# Mutating a minibinder against ribonuclease 3

The binder covers a mostly helical surface of ribonuclease 3 from Rhodospirillaceae, where nonpolar side chains lie among polar and charged ones. It has 85 residues and meets this surface with two helices.

Target sequence: MKSNSINLSVLSNILYHKFKNIEVLRQAITHASASSRTWNAYERLEFLGDRVLALIVAEQLLERFPREREGAIAKRHVNLVRCEALAKVARTIHLGKFLILSKGEENAGSRNSNTILSDAMEAVIGALHFDGGIEAARRFVRVEWNKLLEVDLIPPQDPKTTLQEWAQSHKLALPHYTITDQSGPAHSPQFTVQVIVDGYEPSIGVGRSKRSAEQSAAAKLIKLVSE

Starting binder: MTKDEFYRLLAEQRERFLDELFEDDADEEELNQVMSIFHKVADQIERRFKNGEADLELFEEFFEELAESDPEEAEELFEKYFKNR

In silico complex, binder last:
């Protein structure tokens, strides 16, 4: 799309909704950097969309898992409405291609930012509700979140815990973690960690904290031993 | 057959067609021709489930033939598969 002219009709079809007021959809994809007035950008629709998504996902969770206690449902809900889930759905529908950004934000790569994609995705859900009511939003969310709901059958497990349990089940010594490098400025450190399990090649993880680097290293070794 | 299985198929196919159309630099008319079908298919899922006539294989066959068709044929193909039933 060389002209940066946005075909809102295409996006409307992707969303399964014929907008009565197409300017609501335009607002939902307009980043604040591209608007001189805050009410012409997506933040107000994002506010609405956050609540609409949370409601619809809660409905689907109760329907899908009717015997689970509230605590378990709440954990699933957090995973389904977080930034990473929203950004994943946004990428599936190529939402980044429709975003209206300033030249500065475009040059910064904001079209691929998880935060911006997540915010815009919520704004689009808000626009669906505002223009077409809860059923328009529910239709889109039901279609796009369906697969994500299935993945959450077992609570997520810390990779370090997973690797430890794997090693114990194979009668191996516990995994051993060693920091092999620590670099970067104090406000943005980078840790490199090695994890070793007897009989396997070491795996390396990188992260902004010791713990996240250890988790990364564990996840990589899990992938290797699962092959 | 659950309604969730039909919507899963719809979402997977919408993603597939969007990826292909954007990779091929499809123009706005081609994008609209193909994407407008997915709204109609969603309507068909709802209608057929309400009437007890839902058949996942019919939808799968439709999408297989759509993948082999030109964008401008998309509406005629939809009518072939869903208007006669």

All structures and binding effects here are computed, not measured. Each variant is built from and compared with the reference, the best design so far. Mutations always refer to binder residues.

## R14Y

Problem: Is the R14Y variant predicted to be the better binder?

Solution: No, it is predicted to be far worse. On the binder's first helix, R14 forms a salt bridge with target E144 and hydrogen bonds to target Y16 and the I14 backbone. Tyrosine keeps the backbone bond and packs against I14 and Y16, but is uncharged. Losing the salt bridge is a likely cost.

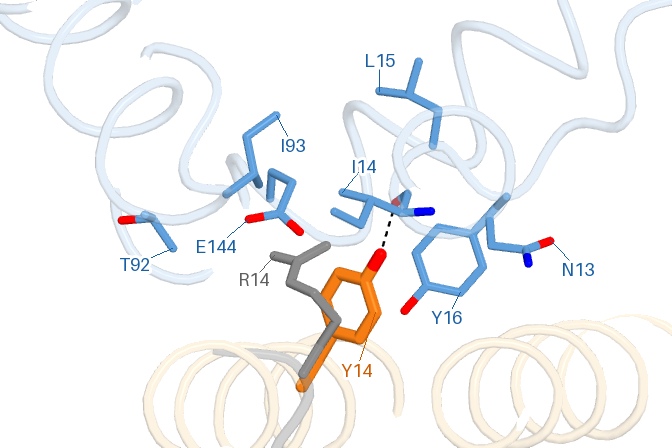
R14Y near target I14, Y16 and E144, with the old side chain gray, the new one orange and target residues blue. Throughout, dashed lines are the polar contacts of just the one model drawn; the text follows the consensus of the predictions, so the two can differ.

## R14D

Problem: How would you describe the impact of R14D on binding?

Solution: Strongly negative, most likely, and the complex cannot be modelled reliably. Aspartate probably lacks arginine's reach and brings a negative charge toward target E144.

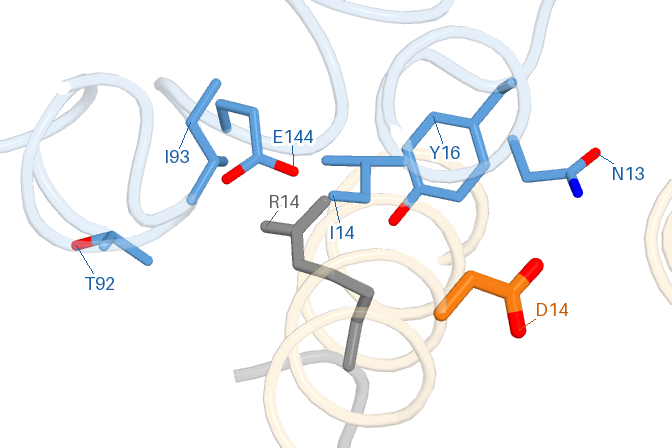
R14D laid onto the reference pose, near target I14, Y16 and E144.

## L18S

Problem: Should we expect L18S to leave binding intact, or change it?

Solution: Change it for the better, by prediction. In the first helix, L18 rests against target I14, I93 and H94, whereas serine only grazes H94. Binder D4 gains a backbone hydrogen bond with target N146, but binder R14 and H39 lose hydrogen bonds. The contacts offer no clear explanation. L18S is carried forward.

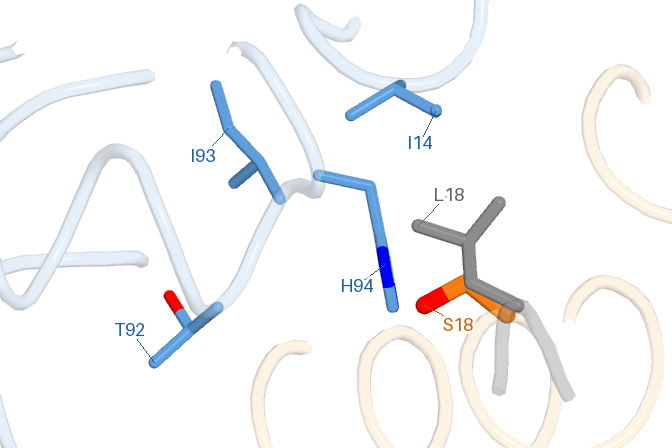
L18S beside target I14, I93 and H94.

## R14E and M35I

Problem: Consider R14E with M35I. Does the pair raise, lower or preserve binding?

Solution: It sharply lowers predicted binding, leaving the binder's placement uncertain. Glutamate reverses the charge that pairs with target E144, a plausible cause. However, second-helix M35, which brushes target V10, N13 and I14, changes too, so the effects cannot be separated.

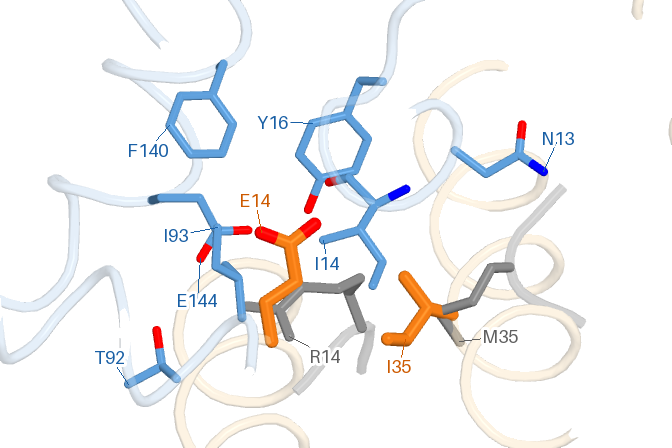
R14E and M35I laid onto the reference pose, near target N13, I14 and E144.

## E15D, D19E and L31F

Problem: If you tried E15D, D19E and L31F together, what would you anticipate?

Solution: A steep predicted decline, with no dependable model of the complex. In the reference, E15 touches target T92, D19 hydrogen-bonds to target H94, and second-helix L31 lies against target V10. Both acids keep their charge, so altered reach or the bulkier ring may be responsible.

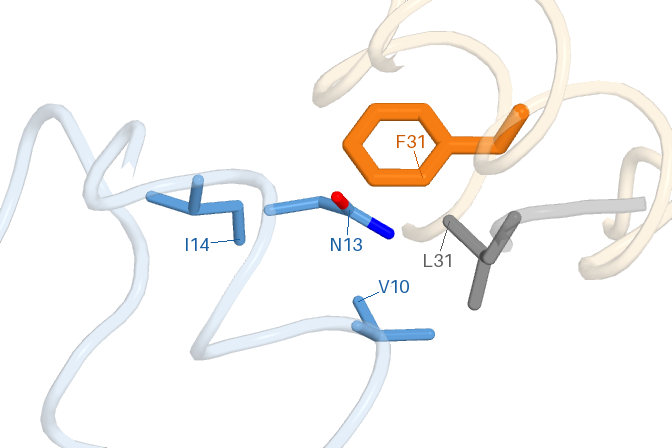
L31F beside target V10, N13 and I14.

## E28Y and D43Y

Problem: Is the variant with E28Y and D43Y predicted to bind better?

Solution: No, far worse, and its position on the target is unclear. On the second helix, E28 contacts target N7 and D43 forms a salt bridge with target R139. Tyrosines add bulk and cannot supply that charge pairing, though either mutation could be at fault.

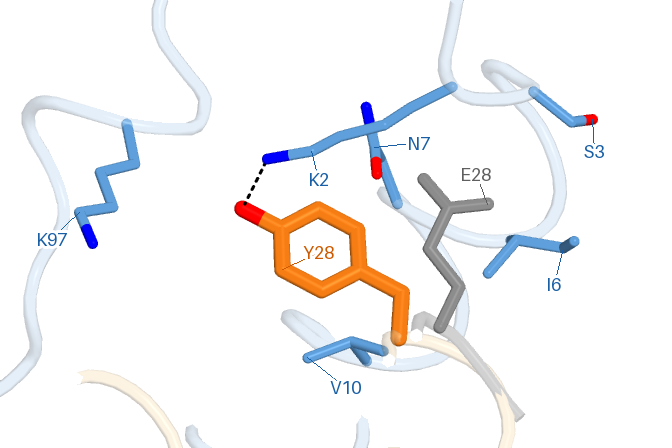
E28Y near target I6, N7 and V10.

## F22L

Problem: How would you describe the impact of F22L on binding?

Solution: Negligible, most likely. First-helix F22 lies against target H94, K97 and F98, while leucine retains only H94. The ring's extra contacts appear dispensable. The reference stays the same.

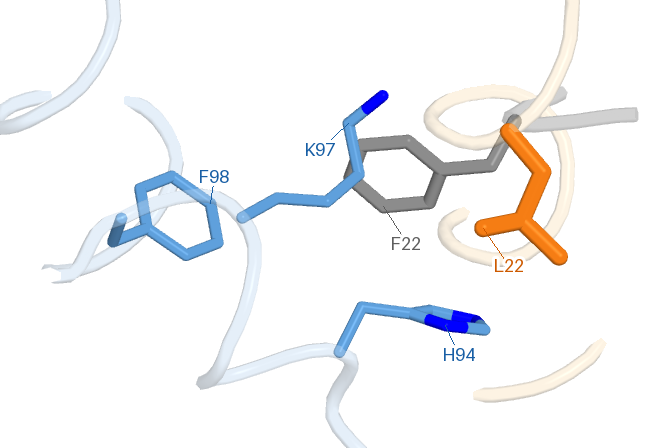
F22L beside target H94, K97 and F98.

## A11G and D24E

Problem: Should we expect A11G with D24E to leave binding intact, or change it?

Solution: Change it, with a predicted improvement. First-helix A11 packs against target V143, while glycine only skims Y16, V143 and E144. Neither acid at binder position 24 makes a lasting contact. Binder E15 gains a salt bridge with target K147, perhaps because removing a methyl group lets the helix settle differently. Neither mutation is tested alone, and both are carried forward.

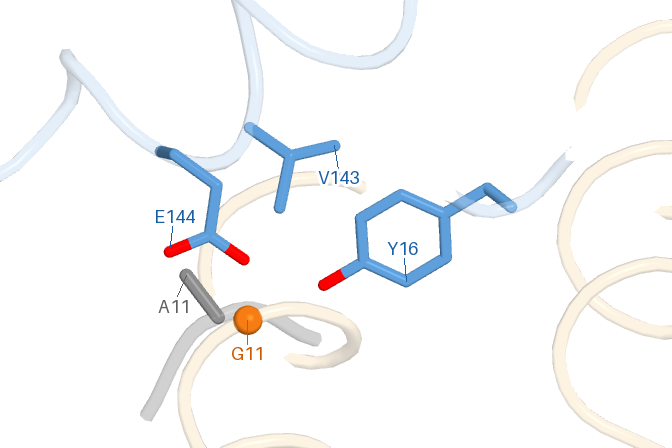
A11G near target Y16, V143 and E144.

## S18L, S36G and E46D

Problem: Consider S18L, S36G and E46D together. Do they raise, lower or preserve binding?

Solution: They raise it, as modelled. The returning leucine again packs against target I14, I93 and H94. On the second helix, G36 grazes target N13 as serine did, and D46 keeps the salt bridge to target R139 while also packing against it. Since removing leucine was favored earlier, its return cannot simply take the credit. This variant becomes the reference.

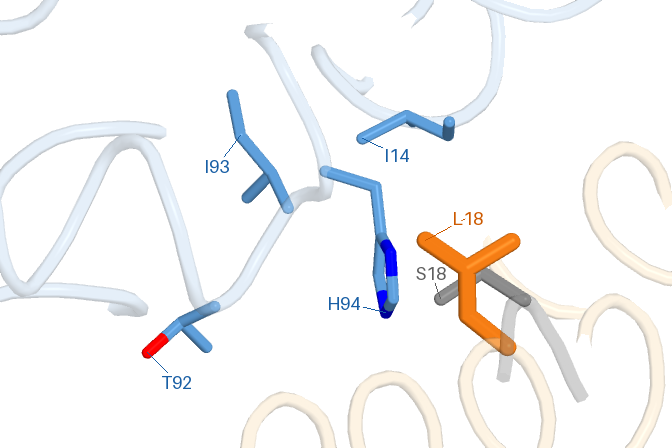
S18L beside target I14, I93 and H94.

## F22Y and A42V

Problem: If you tried F22Y with A42V, what would you anticipate?

Solution: Essentially no predicted change. Tyrosine keeps phenylalanine's contacts with target H94 and K97. On the second helix, valine packs against target Y16 and R139 as alanine does, although a backbone hydrogen bond with R139 disappears. Both positions seem to accept a little more bulk. Neither mutation is kept.

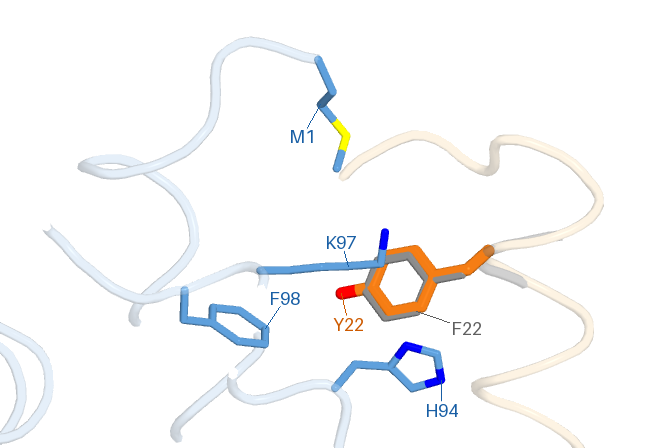
F22Y beside target H94, K97 and F98.

## F22L, H39F and D43H

Problem: Is the variant with F22L, H39F and D43H predicted to bind better?

Solution: No, much worse. Leucine retains the contacts with target H94 and K97. Second-helix H39 hydrogen-bonds to target N13 and the Y16 backbone, which phenylalanine's ring cannot do. H43 hydrogen-bonds to that backbone and to target R139, but loses the salt bridge. F22L alone was tolerated earlier, so suspicion falls on the other two mutations.

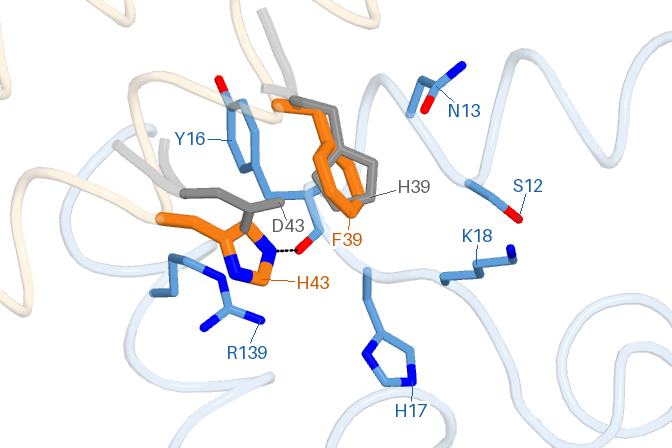
H39F and D43H near target N13, Y16, H17 and R139.

## L10N

Problem: How would you describe the impact of L10N on binding?

Solution: Very negative, most likely. First-helix L10 packs against target Y16, and asparagine replaces this with a hydrogen bond. Binder R14 also shifts from target T92 and I93 toward I14. Nonpolar contact with Y16 seems worth more than the new bond.

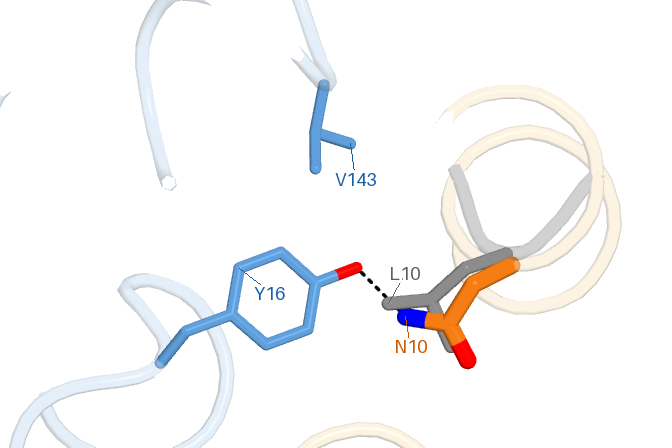
L10N beside target Y16 and V143.

## R14W, E28T and H39Q

Problem: Should we expect R14W, E28T and H39Q to leave binding intact, or change it?

Solution: Change it, much for the worse by prediction, with no trustworthy arrangement of the complex. Tryptophan cannot replace R14's salt bridge to target E144. Threonine may fall short of E28's hydrogen bond to the target I6 backbone, and glutamine lacks the ring that H39 sets against target Y16 and H17. Any of these could contribute.

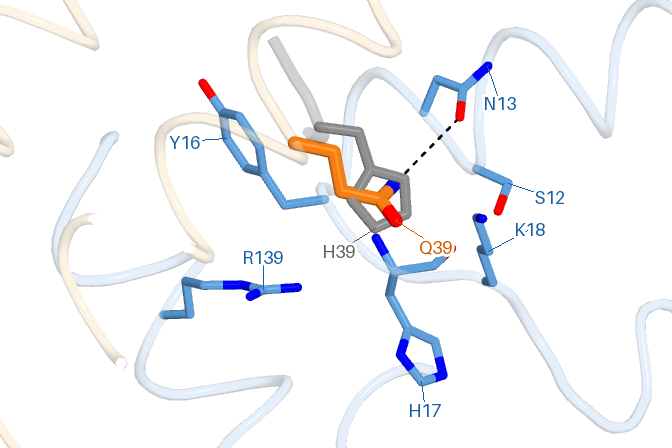
H39Q near target N13, Y16, H17 and K18.

## R8N, E15K and D19L

Problem: Consider R8N, E15K and D19L together. Do they raise, lower or preserve binding?

Solution: They greatly lower predicted binding, and where the binder sits is in doubt. In the first helix, R8 touches target N146, E15 pairs with target K147, and D19 hydrogen-bonds to target H94. Lysine may repel K147 and leucine's side chain cannot hydrogen-bond, but no mutation is isolated.

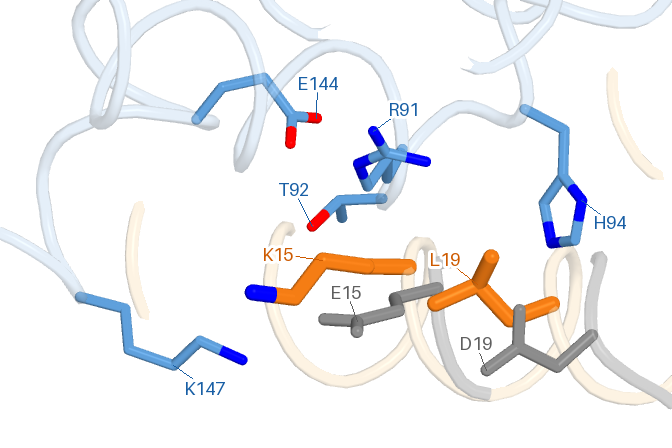
E15K and D19L laid onto the reference pose, near target T92, H94 and K147.

## H39N

Problem: If you tried H39N, what would you anticipate?

Solution: A large predicted decline. Asparagine keeps the hydrogen bond to target N13 and the packing on Y16, but loses the Y16 backbone bond and the packing on N13, H17 and K18. Histidine's combination of a ring and hydrogen-bonding nitrogens probably matters.

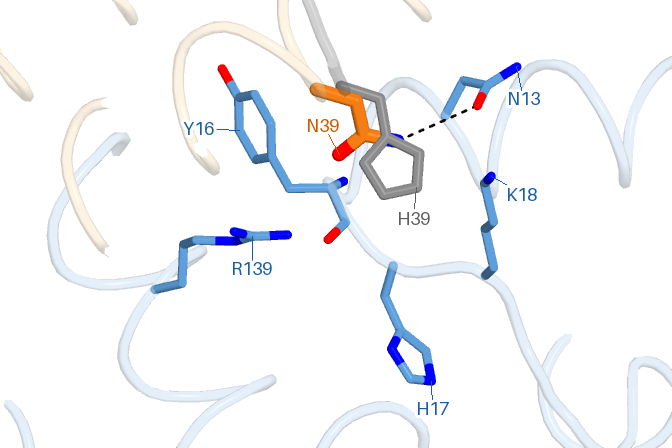
H39N near target N13, Y16, H17 and K18.

## The final design

The best design is the variant made with S18L, S36G and E46D. It differs from the start by A11G, D24E, S36G and E46D, has a confidently modelled interface, and is predicted to bind far better.

Final binder: MTKDEFYRLLGEQRERFLDELFEEDADEEELNQVMGIFHKVADQIDRRFKNGEADLELFEEFFEELAESDPEEAEELFEKYFKNR

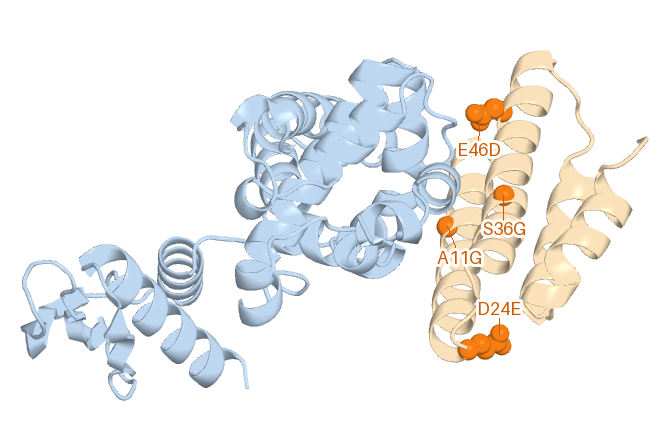
The final complex, with the target pale blue, the binder pale orange and side chains that differ from the start as orange spheres.

## What this target wants

The predictions most clearly favor three binder residues: a long, positive R14 facing target E144, a nonpolar L10 against target Y16, and H39 both packing and hydrogen-bonding along target N13 to K18. They argue against acidic or aromatic residues at binder position 14, and asparagine at 10 or 39.

On weaker evidence from combined mutations, they favor binder acids facing target bases, with E15 at K147 and D43 and D46 at R139, along with glycine at binder positions 11 and 36. Binder position 22 tolerates several sizable side chains, while the preference at 18 remains unsettled.